# Side-chain recognition between a nanobody and a HEPN domain-containing protein

The target was a bacterial HEPN domain-containing protein.

Target sequence: MISVAELDNIARARIEDAKVLLTAGRYDGATYLCGYAVEVALKARICRTLNWTEFPSTGNEFQAYRSFQTHELDVLLRLSGQEARTKQNYFSLWNAVAIWKVESRYNVVGTVQQPDATAMIQAAEELVAVL

Starting nanobody, numbered sequentially along its chain: EVQLVESGGRLVRTGGSLRLSCAASGFTVSRSSMGWFRQAPGKEREVVAAIYYFSGSLWHADSVKGRFTISRDNAKNTVYLQMNSLKPEDTAVYYCAAIARSPLTGIWHLYWGQGTQVTVSS

Structure prediction before any mutation:
């Protein structure tokens, strides 16, 4: 189990890590960490919506919560209760992060370029702040 | 050059039906997120339905759920909005939108059509 406070700390730290990687020209890693930051922020929101103090973190802990054991941002957004608000108010930010995470699953190293990485980090940071 | 051309907007009576079309060029709808937005007079533009590239899933706003259906025809590179049980509050300019890779830069960009007017009379 991971606490809500720790989930918030992880999401923020991964965004800052992504900014360091961007400065260093490590675009594949930067965008990967941003996708992970949004996933973690969604898990924190799920906990808040359900009045949970912690989120499952191991396969055994997920046994009663199989629907929550996913990396699909759209599923996590739906479970968070923020789907309508996010899709109505932040359509571009949501799509920027969600499209990128799907595209990056099978990326060859060096596929991500600076403009894509810059745009995704900015979208991820703004999105995490409003989730 | 990316273009989105909406068509099918017109005056209809309450309870009527209408299908909007959005013909896309310069990108492939099956590899893009597509959306229908609307803007009523004096209101902000709001999304009413979407197809998300990353999951292929459909989404409809609560205000239109059960009445409106987004769909696409990949062979025609066209997206549709089927609107049933229309109400006066559905009166708006309807816009097609796409999040697609720019053919010039290869980066993801948000594109808009010109809009088509839908008016629902009492």
């Amino acid at each position: 189990m991971i606490s809500v406070a720790e989930l918030d700390n992880i999401a923020r730290a991964r965004i800052e890590d992504a900014k360091v990687l961007l400065t260093a020209g490590r675009y594949d890693g930067a965008t990967y960490l941003c996708g992970y930051a949004v996933e973690v922020a969604l898990k924190a929101r799920i906990c808040r919506t359900l009045n949970w103090t912690e989120f499952p973190s191991t396969g055994n802990e997920f046994q009663a919560y199989r629907s929550f054991q996913t990396h699909e941002l759209d599923v996590l957004l739906r479970l968070s209760g923020q789907e309508a608000r996010t899709k109505q108010n932040y359509f571009s930010l949501w799509n920027a992060v969600a499209i990128w995470k799907v595209e990056s699953r099978y990326n060859v190293v060096g596929t991500v370029q600076q403009p894509d990485a810059t745009a995704m980090i900015q979208a991820a940071e703004e999105l995490v702040a409003v989730l | 050059e990316v273009q989105l051309v909406e068509s099918g907007g017109r005056l209809v009576r309450t309870g009527g039906s209408l299908r909007l079309s959005c013909a896309a060029s310069g990108f492939t709808v099956s590899r893009s997120s597509m959306g229908w937005f609307r803007q009523a007079p004096g209101k902000e533009r709001e999304v009413v339905a979407a197809i998300y590239y990353f999951s292929g899933s459909l989404w409809h706003a609560d205000s239109v759920k059960g009445r409106f259906t987004i769909s696409r025809d990949n062979a025609k590179n066209t997206v549709y909005l089927q609107m049933n049980s229309l109400k006066p509050e559905d009166t708006a300019v309807y816009y097609c939108a796409a999040i697609a890779r720019s053919p010039l830069t290869g980066i993801w960009h948000l594109y808009w059509g010109q809009g088509t007017q839908v008016t629902v009379s009492s």

All structures and all effects of the edits were predicted by computation, not measured.

## CDR2 and the target surface from Asp74 to Glu103

The first candidate, Y52V in CDR2, was predicted to bind more weakly than the starting design, which remained the current lead. The binder's Tyr52 had rested against Lys87, Phe91, Trp94 and Asn95, on a helical stretch of the target. With valine there, no reliable binding arrangement emerged. A short, branched side chain probably could not span the surface covered by the aromatic ring.

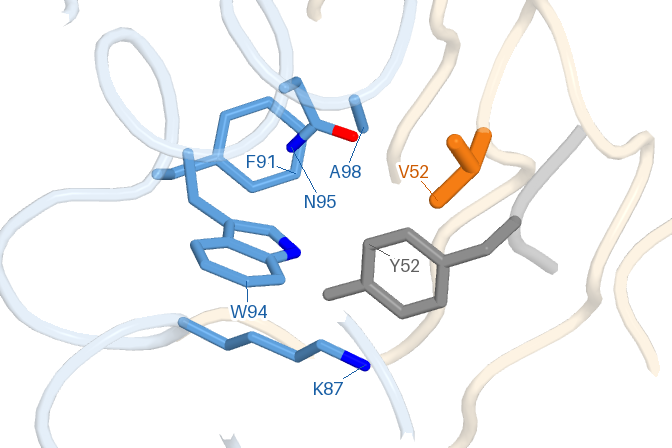
Y52V is shown near the target's Lys87, Phe91, Trp94 and Asn95, with the old side chain in gray, the new one in orange and target residues in blue. These views use one predicted model apiece and draw its polar contacts as dashes; only those that persist from model to model count as bonds in the text.

S57Y, also in CDR2, came out behind the current lead in the prediction. Ser57 had formed a hydrogen bond to the target's Asp74, whereas the tyrosine candidate could not be placed with confidence. Both side chains carry a hydroxyl, but tyrosine holds it much farther from the backbone, which may have been a poor fit so close to the carboxylate.

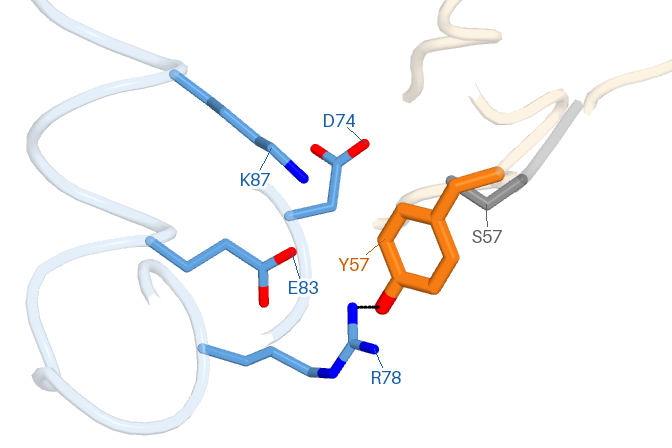
S57Y is shown with the target's Asp74, Arg78, Glu83 and Lys87.

With Y53G, the modelled interaction got weaker. Tyr53 of CDR2 had only grazed the target's Ile99 and Glu103, and the glycine candidate had no dependable pose. Such light contacts did not explain the loss, although replacing a ring with flexible glycine might have loosened the loop.

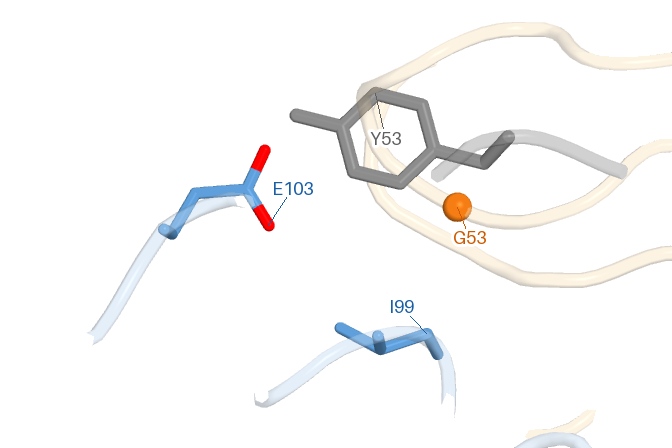
Y53G is shown beside the target's Ile99 and Glu103.

## CDR1 at Asn95 and CDR3 at Pro115

Predicted affinity fell sharply with S33N in CDR1. The small hydroxyl of Ser33 had made a hydrogen bond to the target's Asn95, and after the edit the geometry of the complex was uncertain. Asparagine can form hydrogen bonds too, so polarity alone did not seem to be enough. Its larger amide may have lacked room or pointed the wrong way.

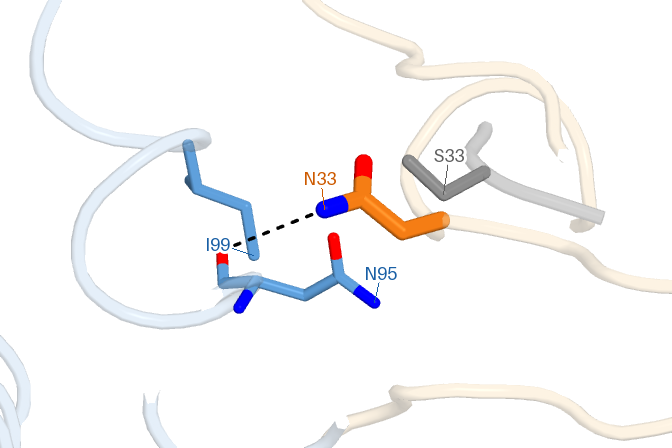
S33N is shown with the target's Asn95 and Ile99.

I107A in CDR3 left predicted affinity about the same. Ile107 had lain against the target's Pro115, while the smaller alanine merely brushed the neighbouring Asp116. The nonpolar contact with proline therefore appeared to contribute little. The edit was not carried forward.

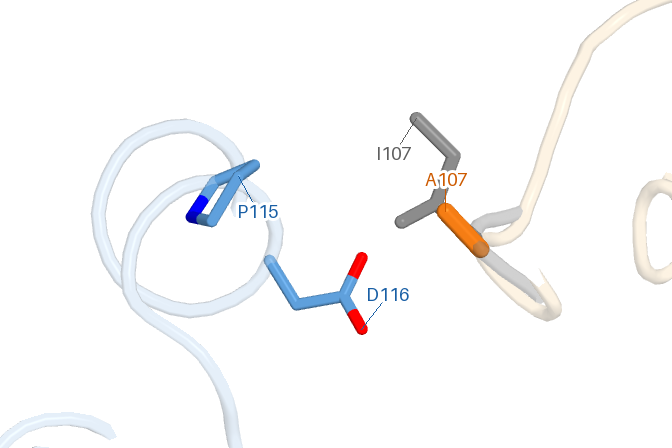
I107A is shown next to the target's Pro115 and Asp116.

## CDR2 around Asp74 and Trp94

The S57K candidate was predicted to bind more weakly than the current lead, still the starting design. Lysine put a positive charge where serine had hydrogen-bonded to the target's Asp74, but the resulting structure was too uncertain to establish a salt bridge. Taken with S57Y, this suggested that a compact side chain mattered more here than a complementary charge.

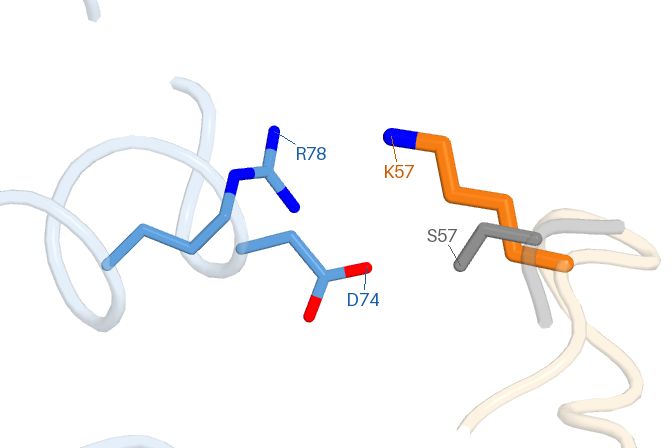
S57K is shown with the target's Asp74 and Arg78.

F54P came out roughly level in the prediction and was not kept. Phe54 had contacted the target's Asp74, Ala98, Ile99 and Val102, of which proline retained the last two. The binder's Trp59 also lost its contact with the target's Gln88. The phenyl ring apparently added little over a compact nonpolar residue, or proline's rigidity made up for the lost surface.

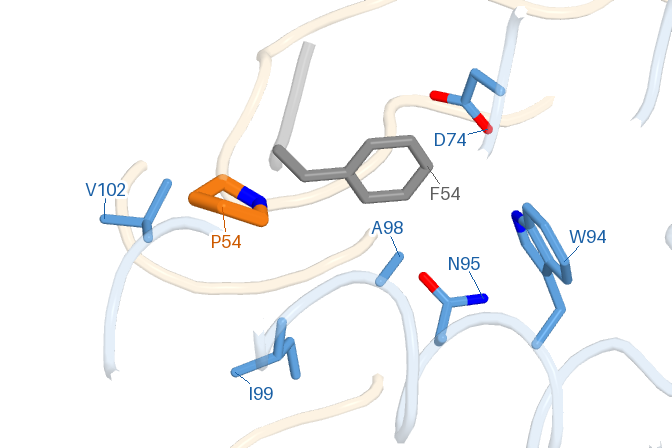
F54P is shown among the target's Asp74, Trp94, Ala98, Ile99 and Val102.

S55R weakened the modelled interaction. Ser55 had sat just within reach of the target's Asp74, and the arginine candidate gave no trustworthy set of contacts. As at position 57, a nearby acidic residue did not ensure a benefit from a long, positively charged side chain, which may have been hard to accommodate.

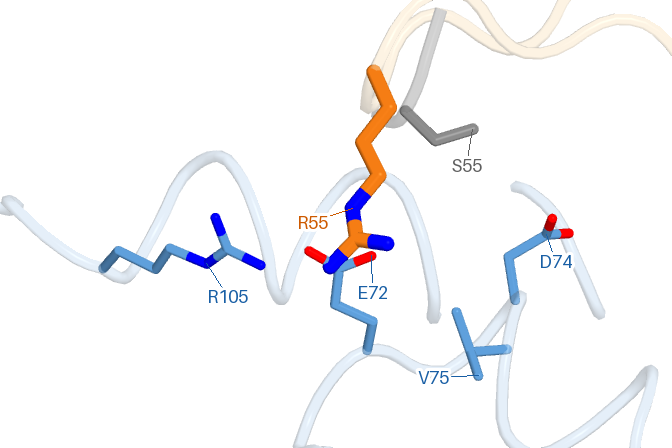
S55R is laid onto the earlier design's pose, near the target's Glu72, Asp74, Val75 and Arg105.

The Y52Q candidate came out far behind in the prediction. It exchanged the ring that had lain against the target's Lys87, Phe91, Trp94 and Asn95 for a flexible amide, and its placement was unresolved. The loss was larger than with valine, consistent with a site that favored a broad, largely nonpolar surface.

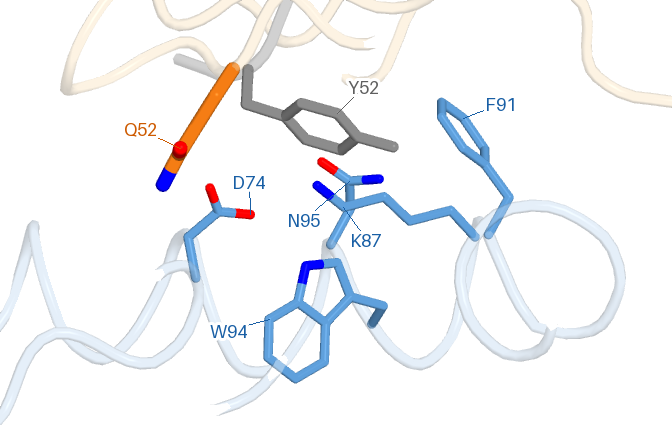
Y52Q is laid onto the earlier design's pose, with the target's Lys87, Phe91, Trp94 and Asn95.

Predicted affinity fell with Y53W. Tyrosine's faint contacts with the target's Ile99 and Glu103 gave way to a complex that could not be modelled reliably. Since both removing and enlarging the ring had been unfavorable, the position seemed sensitive to shape even though it had little direct contact.

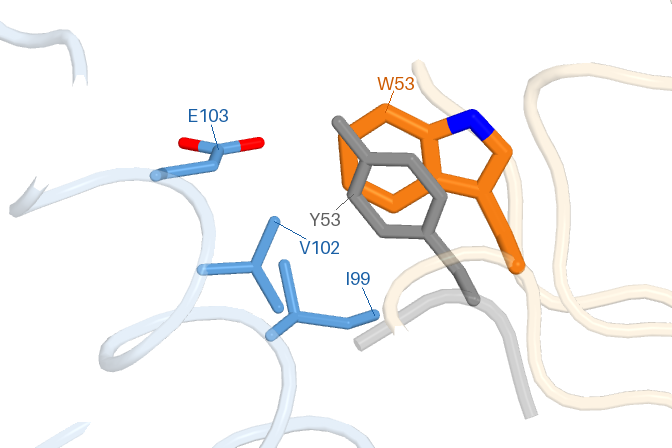
Y53W is shown near the target's Ile99, Val102 and Glu103.

The S55N candidate was predicted to bind more tightly and became the current lead. Serine had made only marginal contact with the target's Asp74, and asparagine lightly touched both Asp74 and Lys101. Its amide may have offered useful polar reach without the length and charge of arginine, although so small a change in contacts did not fully explain the gain.

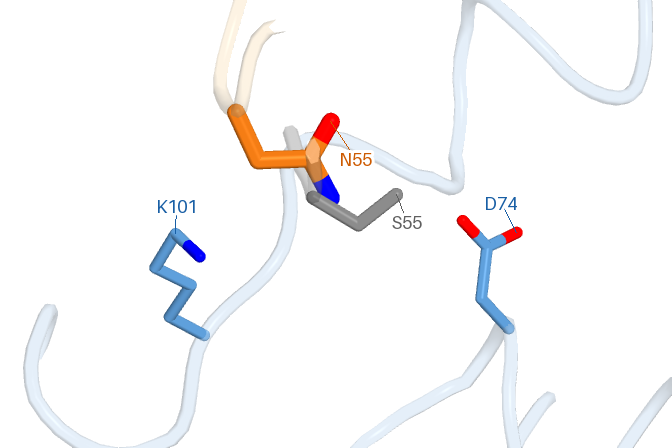
S55N is shown with the target's Asp74 and Lys101.

Adding F54Y strengthened the modelled interaction, and the current lead now carried both S55N and F54Y. In the preceding lead, Phe54 had rested on the target's Ala98 and Ile99. Tyrosine kept those contacts, pressed against Asp74, and formed hydrogen bonds to Asp74 and Trp94. A phenolic hydroxyl can donate a hydrogen bond to a carboxylate and accept one from an indole NH, so the gain plausibly came from adding polar bonds while preserving the ring's packing.

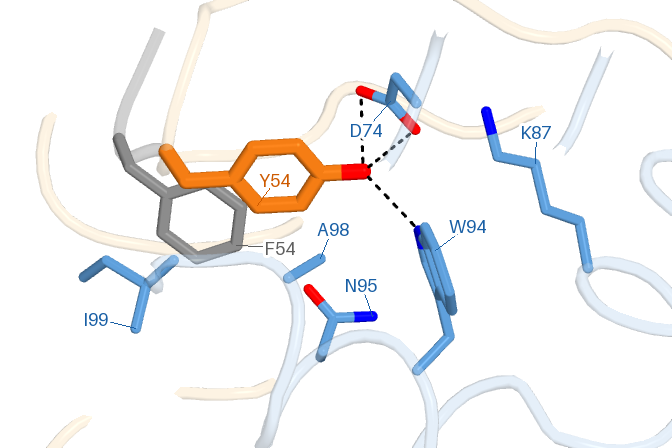
F54Y is shown among the target's Asp74, Trp94, Ala98 and Ile99.

With Y54Q, predicted affinity dropped far below that of the current lead. Tyr54 had combined hydrogen bonds to the target's Asp74 and Trp94 with nonpolar contact at Ala98 and Ile99, while the glutamine candidate had no well-defined pose. Phenylalanine, proline and tyrosine all offered a fairly rigid nonpolar surface, and its absence in glutamine may have accounted for the loss.

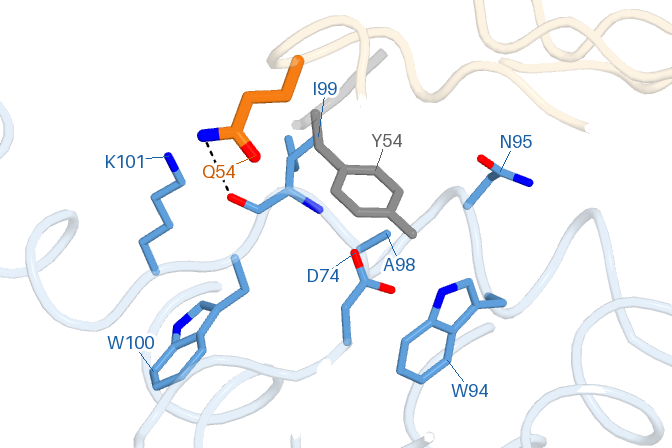
Y54Q is shown with the target's Asp74, Trp94, Asn95, Ala98 and Ile99.

Y53L made the modelled interaction much weaker. Tyr53 packed against the target's Ile99 in the current lead, and leucine did the same. Elsewhere, the binder's Arg101 gained a salt bridge to the target's Glu103, and its Trp108 gained contact with the target's Ile99. Meanwhile the binder's Trp59, Ile99 and Leu110 lost their respective contacts with Ala84, Ser92 and Phe91. This pattern suggested a shift in how the nanobody sat, with the new contacts failing to repay those lost along the helical surface.

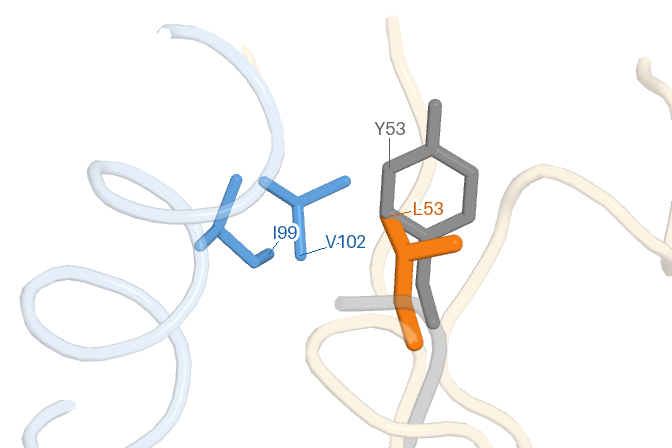
Y53L is shown beside the target's Ile99 and Val102.

The Y53D candidate was predicted to bind far more weakly than the current lead. The tyrosine ring had lain on the target's Ile99, and no reliable arrangement was found with aspartate. A carboxylate is a poor partner for a hydrocarbon side chain, but charge could not explain the results with glycine, tryptophan and leucine. Together, these edits suggested that tyrosine's particular shape helped to position CDR2.

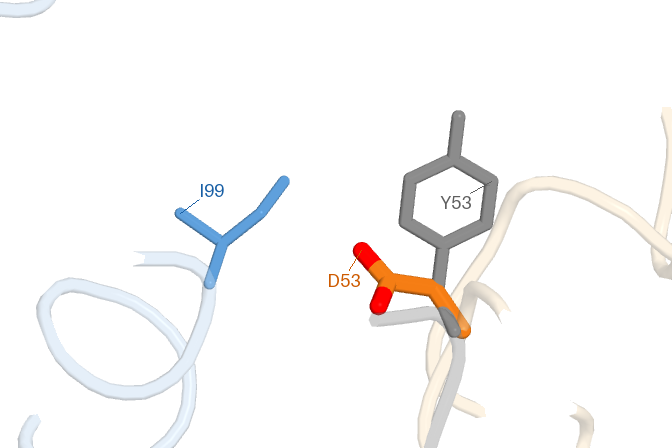
Y53D is laid onto the earlier design's pose, next to the target's Ile99.

## CDR3 and CDR2 along the helical surface at Phe91 and Asn95

Predicted affinity rose sharply with I99Y in the binder's CDR3, and this edit joined S55N and F54Y in the current lead. The binder's Ile99 had contacted the target's Phe91, Ser92 and Asn95. Tyrosine lay against Ser92, Asn95 and Ala96, with no hydrogen bond identified. Small residues such as serine and alanine leave a shallow surface on a helix, which a flat ring may have covered better than branched isoleucine.

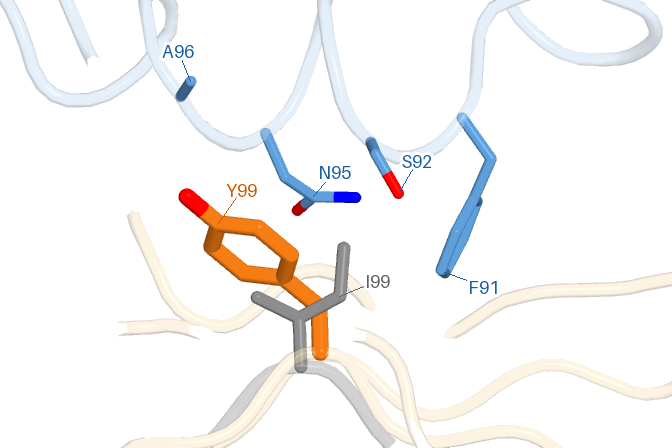
The binder's I99Y is shown with the target's Phe91, Ser92, Asn95 and Ala96.

Y52F came out about even with the current lead in the prediction and was not adopted. Phenylalanine met the target's Lys87, Phe91 and Asn95, just as tyrosine had. The binder's Val47 gained a backbone hydrogen bond to Gln88 and its Ala50 gained contact with Phe91, while its Tyr99 lost contact with Ala96. Set beside the valine and glutamine results, this implied that the ring mattered at position 52 and the hydroxyl was dispensable.

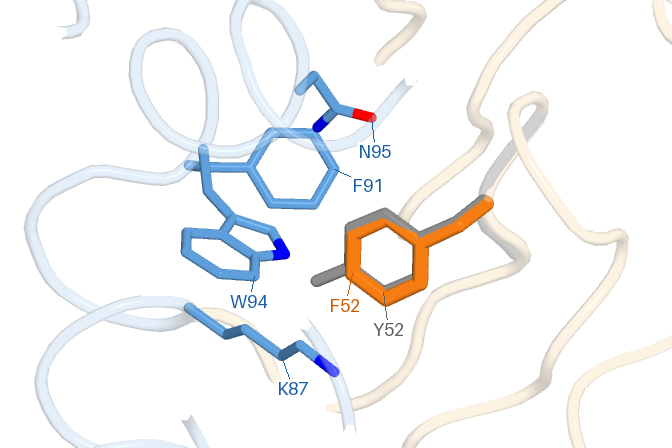
Y52F is shown with the target's Lys87, Phe91, Trp94 and Asn95.

## The interface as a whole

The best candidate overall carried S55N, F54Y and I99Y. It came out far ahead of the starting design in the prediction, and its interface was modelled with confidence.

Final sequence: EVQLVESGGRLVRTGGSLRLSCAASGFTVSRSSMGWFRQAPGKEREVVAAIYYYNGSLWHADSVKGRFTISRDNAKNTVYLQMNSLKPEDTAVYYCAAYARSPLTGIWHLYWGQGTQVTVSS

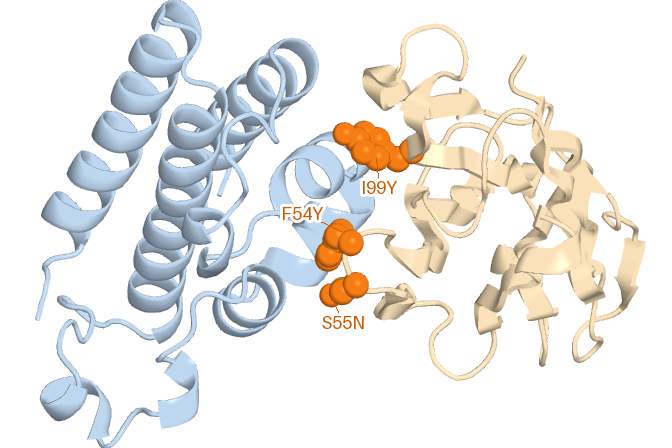
The whole final complex is shown with the target in pale blue, the binder in pale orange and the side chains that differ from the start as orange spheres.

In this complex, the binder's Tyr52 and Tyr99 covered the target's helical surface from Lys87 to Ala96, and Trp59 extended the contact to Glu83 and Ala84. The framework residues Phe37 and Val47 met the target's Phe91 and Gln88, respectively, and Leu110 of CDR3 also touched Phe91. The binder's Tyr54 and Asn55 both hydrogen-bonded to Asp74, while its Arg101 formed a salt bridge with Asp116. Phe37, Val47, Trp59, Arg101 and Leu110 were never edited, so their individual importance remained untested.

The predictions favored aromatic rings across the target's helical surface, supported by well-placed hydrogen bonds. On the binder, that meant tyrosine or phenylalanine at position 52, tyrosine at 99, and tyrosine at 54, where it could reach both Asp74 and Trp94. Position 53 favored tyrosine over every alternative tried, despite its modest contacts. Compact, neutral polar residues suited the sites nearby: serine at 33 for the target's Asn95, and asparagine at 55 and serine at 57 near Asp74. Position 107 tolerated either isoleucine or alanine.

The predictions disfavored long, positively charged side chains at binder positions 55 and 57, and the larger replacements tried for Ser33 and Ser57. The largest predicted losses came from asparagine at 33, glutamine at 52 or 54, and leucine or aspartate at 53.